Refining a minibinder against a Thermoprotei 5'-deoxynucleotidase

The starting design is a 65-residue minibinder that lays two helices against a mostly helical surface of a Thermoprotei 5'-deoxynucleotidase. All structures and effects on binding here are computed estimates, not measurements.

Target sequence: MVTLLGKTLSEVLGALKNIPRTGWVQRGIPPAIAETVASHVYEASVLCLEVGSELVYTGIVSEEEVSRAVMITLVHDIGEGIVGDLNRFVSEEIGELKEKIEEKAIAKIGSRAILPLYREYRERSSIPSMLAHICDKLSTYLQAERYSSLGFDVREIAETSLKEIRILARELCRGSDKCIEIIEKHMHRRS

Starting design: RRRRRRRREYREALQYLQYLLEHIIKFFFDDDDDDDDDDDIEELIAEIKEAINKFALKIIIEEQQ

Co-folded model of the target and the binder:
Amino acid sequence: MVTLLGKTLSEVLGALKNIPRTGWVQRGIPPAIAETVASHVYEASVLCLEVGSELVYTGIVSEEEVSRAVMITLVHDIGEGIVGDLNRFVSEEIGELKEKIEEKAIAKIGSRAILPLYREYRERSSIPSMLAHICDKLSTYLQAERYSSLGFDVREIAETSLKEIRILARELCRGSDKCIEIIEKHMHRRS
Amino acid sequence: RRRRRRRREYREALQYLQYLLEHIIKFFFDDDDDDDDDDDIEELIAEIKEAINKFALKIIIEEQQ
Repeated sequence: MVTLLGKTLSEVLGALKNIPRTGWVQRGIPPAIAETVASHVYEASVLCLEVGSELVYTGIVSEEEVSRAVMITLVHDIGEGIVGDLNRFVSEEIGELKEKIEEKAIAKIGSRAILPLYREYRERSSIPSMLAHICDKLSTYLQAERYSSLGFDVREIAETSLKEIRILARELCRGSDKCIEIIEKHMHRRS
Repeated sequence: RRRRRRRREYREALQYLQYLLEHIIKFFFDDDDDDDDDDDIEELIAEIKEAINKFALKIIIEEQQ
């Protein structure tokens, strides 16, 4: 057992710092250098703030919606500290059961702030939730580009993330070319 | 091939579910003062046990070949 799953909020957060993201490990990234769930969430949250703040100038989102999107992004993977990250096969077979367990466990931890944000992320229909999902995929895309620059073959993850970002951006942006341009700009930020 | 990959996937699912069962029982029932856990939690535990049995049986069937 490499990573201990948590029972309290503090233990759950600690577990998130140590759980490597399954997608990287499945592609051959050694667990010792695979980005953790917590490090992914940090990047996704900062991107959500930066991308969202730029989108305010297009009129697509309000400052309050950006703030909520950042909070949603910050907590969107908290369930993985309770139930662990699933591989693809298990997720296809029992994902609905995992989601039920996550919701009950988050409710038991007793955070009145986290449960509504978790639910909004899962519903995926509000402007803050759509922005959070874009930034989740953007964080994954940028990390895939970093691993690719180191010689790892993670092109499928990068291509899948890119495709999902573009689908979500079209839905969020509702015909605004400037909104699309802002989101696309962040996919080309290589050093 | 397909059978070898399928047996590996079944074993991984079984291993995860066994760990999850142990952890979830501790998560929801290890607190002596929290005796109001509702029937929904016990139903979720039963679903985990049924999934465990499902994959255990699939592994046995695959090993008989």

The binder's first helix runs from target Phe89, past Val83, to Ala105 and Lys108. Its second helix covers target Leu97 and Ile101, flanked by salt bridges to Glu93 and Lys104. Each variant makes replacements in the working design, the best binder so far.

Variant 1. The predicted change in binding for p.Leu20Ile/p.Phe28Glu/p.Phe55Arg is a large decrease. Binder Leu20 originally touches target Val83, binder Phe28 covers target Lys104, Ala105 and Lys108, and binder Phe55 meets target Glu93. The variant has no reliable placement. Trading two aromatic rings for charges plausibly costs packing, but no single replacement can be blamed.

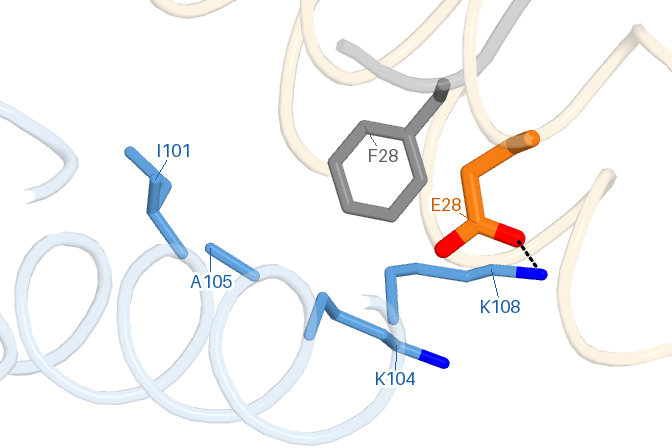
The p.Phe28Glu site, with the old side chain gray, the new one orange, and target Ile101, Lys104, Ala105 and Lys108 blue. Each close-up shows one of several predicted models, with close polar atoms joined by dashes; the text goes by what most predictions agree on, which may be fewer bonds.

Variant 2. When p.Lys26Arg/p.Asp40Glu/p.Leu44Ile is modeled, the complex is essentially unaffected, and the working design stands. Binder Arg26 only grazes target Lys7, as the lysine does, and binder Glu40 keeps the salt bridge to target Lys104. Binder Ile44 retains target Leu97 and Ile101 but loses Lys100. Conserving charge and hydrophobicity probably explains the tolerance.

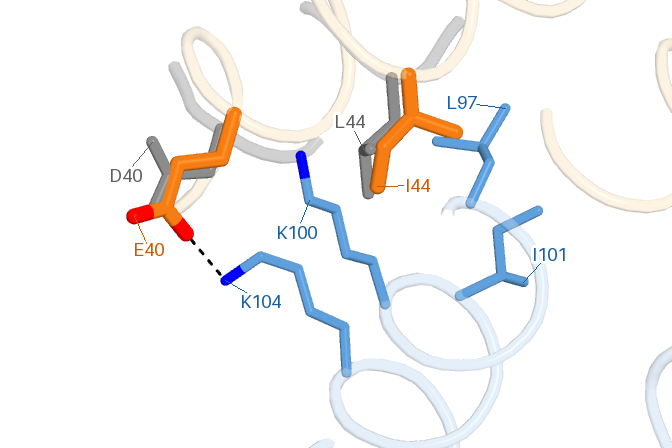
The p.Leu44Ile/p.Asp40Glu sites with target Leu97, Lys100, Ile101 and Lys104.

Variant 3. With p.Leu20Ala, the target is expected to find the binder a looser partner. Leucine reaches target Val83, whereas alanine's lone methyl group makes no lasting contact. In this setting, the longer side chain seems necessary to span the gap.

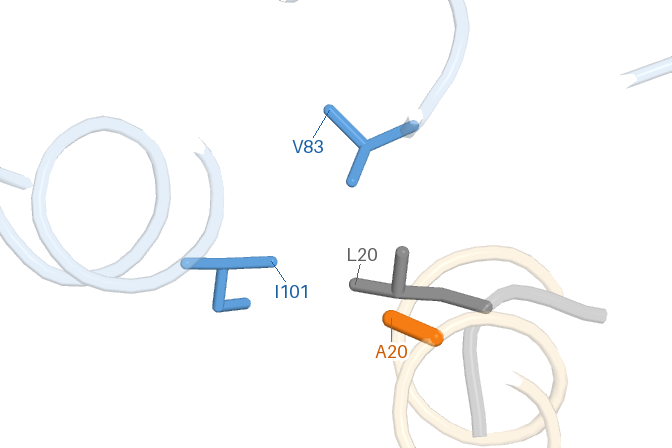
The p.Leu20Ala site with target Val83 and Ile101.

Variant 4. The combination p.Glu12Gln/p.Phe27Leu/p.Leu44Tyr is predicted to be unfavorable for binding. Binder position 12 loses its hydrogen bond to target Asn87, and binder position 44 loses target Ile101. The binder shifts, its position 27 leaving target Lys7, Ile82, Ala105 and Lys108 for Leu4, Ile101 and Lys104. The new shapes may fit the original seat poorly, though their effects cannot be separated.

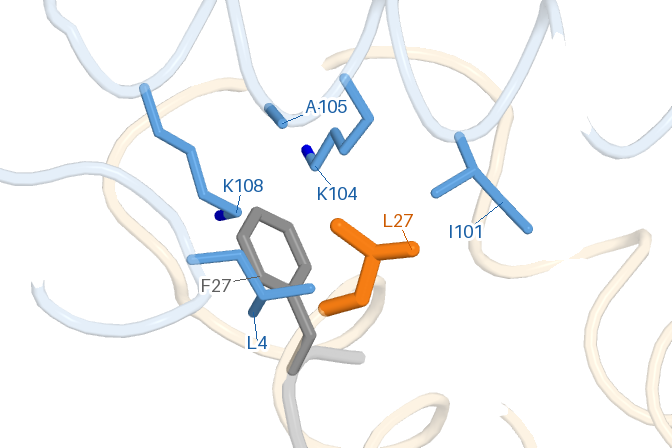
The p.Phe27Leu site with target Leu4, Ile101, Lys104, Ala105 and Lys108, the old binder overlaid on the new pose.

Variant 5. For p.Asp40Leu, computed binding decreases. Aspartate pairs with target Lys104, while leucine gives up that salt bridge and rests against target Lys100 and Ile101. Neighboring contacts also rearrange. The new hydrophobic packing apparently fails to repay the lost charge pair.

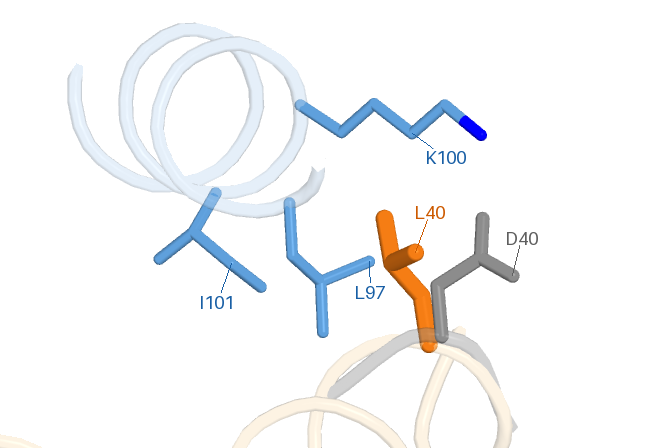
The p.Asp40Leu site with target Leu97, Lys100 and Ile101, the old binder overlaid on the new pose.

Variant 6. Modeling p.Glu9Arg/p.Tyr16Trp/p.Tyr19Leu destabilizes the complex. Binder position 9 stays on target Phe89, while binder position 19 exchanges target Met1 and Leu5 for Val2. Binder Trp16 touches target Val2 and Leu86, but loses tyrosine's hydrogen bond to the target Val83 backbone and its packing against Val90 and Ile94. The bulkier ring, lacking a hydroxyl, may suit this site less well.

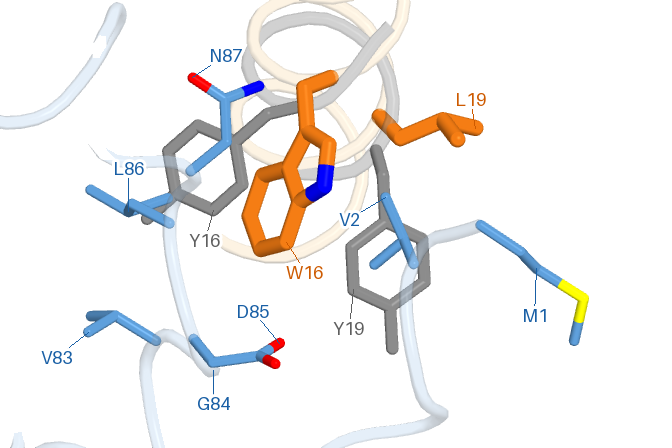
The p.Tyr16Trp/p.Tyr19Leu sites with target Met1, Val2 and Val83 through Asn87.

Variant 7. If p.Tyr16Trp/p.Phe28Glu/p.Glu47Phe is introduced, the binder is predicted to be a far looser partner. The replacements disturb contacts around target Val83, Ala105 and Leu97, respectively, and no trustworthy arrangement emerges. Variant 1 shares the glutamate at binder position 28, which casts suspicion on it without isolating it.

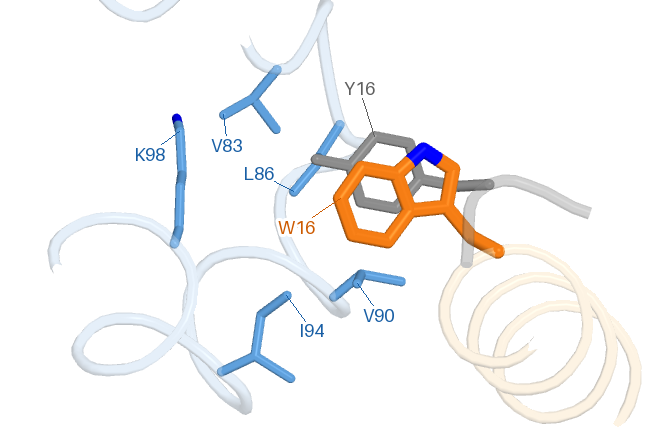
The p.Tyr16Trp site with target Val83, Leu86, Val90, Ile94 and Lys98.

Variant 8. The set p.Lys26Trp/p.Phe28Gln/p.Asp34Tyr is computed to be strongly unfavorable for binding. The binder's placement is too uncertain to assign new contacts. Of the three original residues, only binder Phe28 packs substantially against the target, suggesting that even an uncharged polar side chain is a poor substitute for its ring.

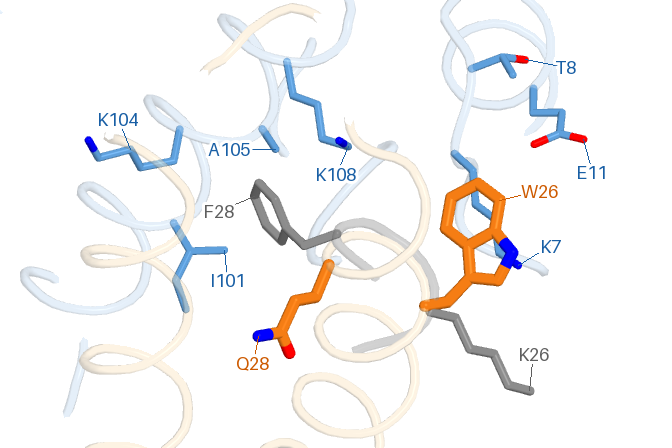
The p.Phe28Gln/p.Lys26Trp sites with target Lys7, Lys104, Ala105 and Lys108, the variant overlaid on the earlier pose.

Variant 9. Predicted binding for p.Tyr19Gly/p.Asp33Gly/p.Leu44Ile shows little change. Binder position 19 gives up target Met1 and Leu5, so that packing appears dispensable. Binder loop position 33 has no stable contact either way, and binder Ile44 preserves leucine's contacts with target Leu97, Lys100 and Ile101.

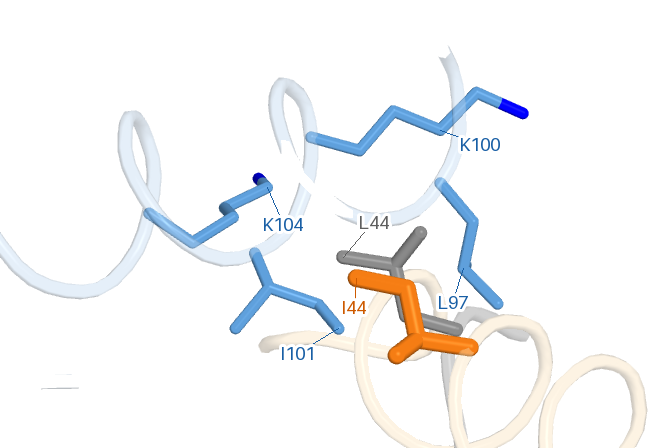
The p.Leu44Ile site with target Leu97, Lys100, Ile101 and Lys104.

Variant 10. When p.Tyr16Met/p.Lys26Asp/p.Phe27Met is modeled, the complex is about as stable as before. Binder Met16 lacks the hydrogen bond to target Val83 but rests on Asn87 and Val90. Binder Met27 keeps the ring's contacts except target Ile82, and the charge reversal at binder position 26 creates a salt bridge to target Lys7. Gains and losses may cancel. The starting sequence remains the working design.

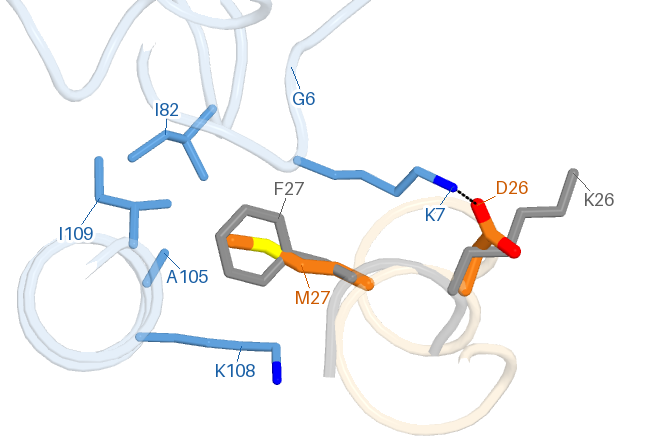
The p.Phe27Met/p.Lys26Asp sites with target Lys7, Ile82, Ala105 and Lys108.

Variant 11. With p.Ala51Tyr, the target is expected to find the binder a tighter partner. Alanine makes no consistent contact, whereas tyrosine reaches from the second helix to target Glu93, Ile94 and Leu97. Its ring probably helps by covering nonpolar surface that alanine cannot reach. This replacement joins the working design.

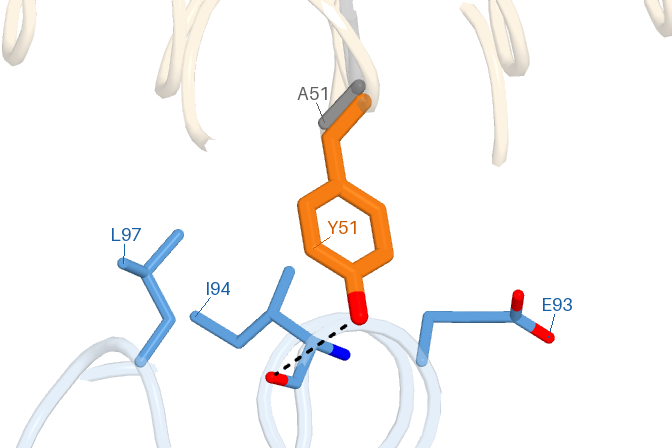
The p.Ala51Tyr site with target Glu93, Ile94 and Leu97.

Variant 12. The combination p.Asp38Ile/p.Asp40Thr/p.Ile48Gln is predicted to be highly unfavorable for binding and is discarded. Binder Asp38 has no regular partner, but the other replacements remove the charge paired with target Lys104 and put a polar amide where isoleucine meets target Ile101. Either could matter, but there is no dependable new structure to tell which.

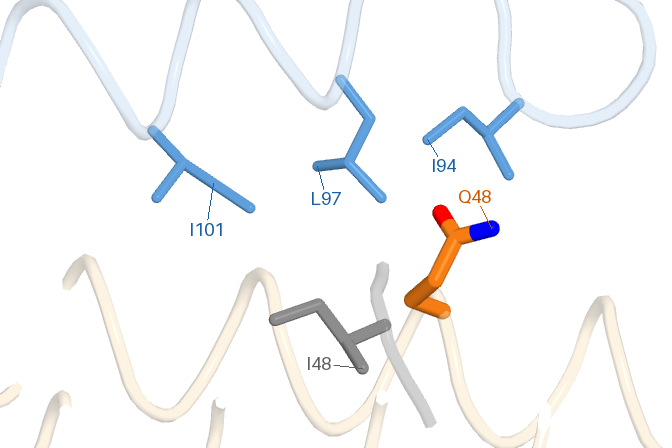
The p.Ile48Gln site with target Ile94, Leu97 and Ile101, the variant overlaid on the earlier pose.

Variant 13. For p.Tyr16Gln/p.His23Asn/p.Asp40Glu, computed binding increases. Binder Gln16 trades tyrosine's hydrogen bond to target Val83 for bonds to the target Asp85 backbone and to both backbone and side chain of Asn87. An amide can donate and accept hydrogen bonds, which plausibly suits this loop. Binder position 23 switches its bonding from the backbone of target Gly6 and Ile82 to that of Val83, and binder Glu40 stays paired with target Lys104. Elsewhere, binder Glu12 gains a hydrogen bond to target Gln26. All three replacements carry forward, their separate contributions unresolved.

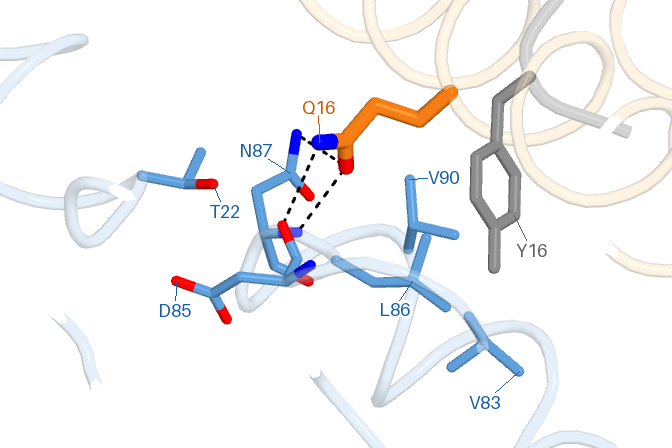
The p.Tyr16Gln site with target Thr22, Val83, Asp85, Leu86, Asn87 and Val90.

Variant 14. Modeling p.Lys26Tyr/p.Asp39Pro/p.Glu47Gln leaves the complex largely unaffected. Binder position 26 keeps its packing and hydrogen bond with target Lys7, the bond using backbone atoms. Binder position 47 stays against target Leu97, and binder position 39 remains unengaged. The binder's loop gains contacts with target Lys7 and Lys104 without evident benefit, and the variant is not kept.

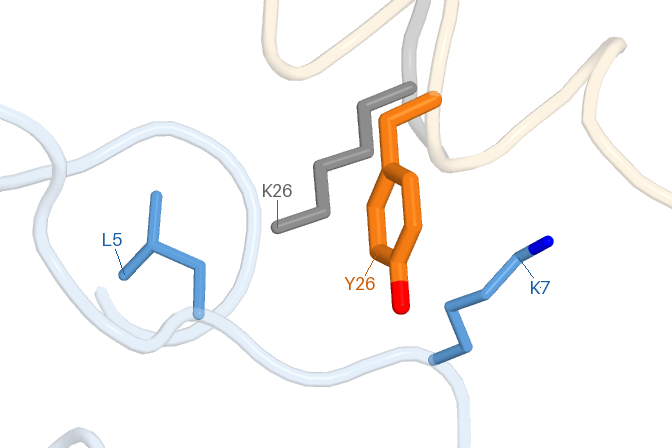
The p.Lys26Tyr site with target Leu5 and Lys7.

Variant 15. If p.Glu9Met/p.Leu20Ala/p.Asp30Gly is introduced, the binder is predicted to be a tighter partner, and all three are kept. Binder Met9 offers target Phe89 a more hydrophobic neighbor than glutamate, while binder Gly30 gives up only a marginal contact with target Lys7. Unlike in variant 3, binder Ala20 maintains contact with target Val83, perhaps because the replacements accumulated since then let the helix settle differently. Binder Gln16 gains a hydrogen bond to target Thr22, and binder Leu17 reaches target Ile94. No replacement can take the credit alone.

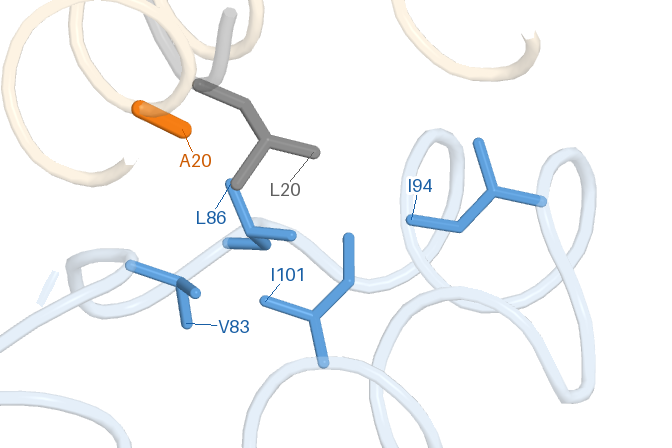
The p.Leu20Ala site with target Val83, Leu86, Ile94 and Ile101.

The best design overall carries p.Glu9Met/p.Tyr16Gln/p.Leu20Ala/p.His23Asn/p.Asp30Gly/p.Asp40Glu/p.Ala51Tyr. Its interface is confidently modeled, and it is predicted to bind far better than the start.

Final design: RRRRRRRRMYREALQQLQYALENIIKFFFGDDDDDDDDDEIEELIAEIKEYINKFALKIIIEEQQ

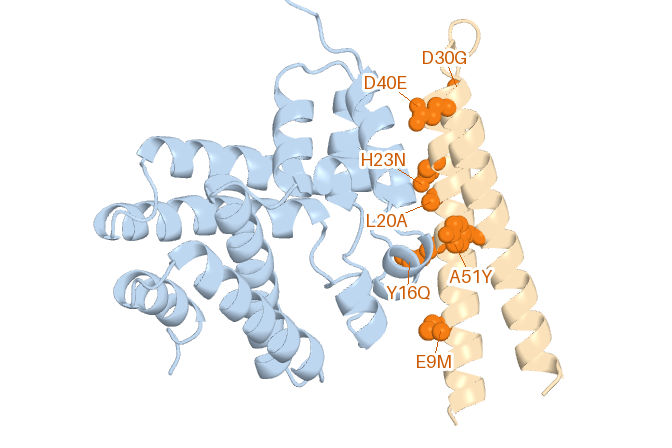
The final complex, with the target pale blue, the binder pale orange and side chains that differ from the start as orange spheres.

For this target, the predictions favor hydrophobic coverage of its helices: binder Phe27 and Phe28 over target Ala105 and Lys108, aliphatic side chains at binder positions 44 and 48 over target Leu97 and Ile101, and binder Tyr51 against target Glu93, Ile94 and Leu97. They also favor either acidic residue at binder position 40, opposite target Lys104. On evidence from combined replacements, they support binder Gln16 bonding to the target's Asp85 to Asn87 loop and binder Met9 beside target Phe89. They argue against removing the charge at binder position 40 and, less directly, against tryptophan at 16 or polar residues at 28 and 48. Binder position 20 appears to need a nonpolar side chain that reaches target Val83, with the suitable size depending on the rest of the design.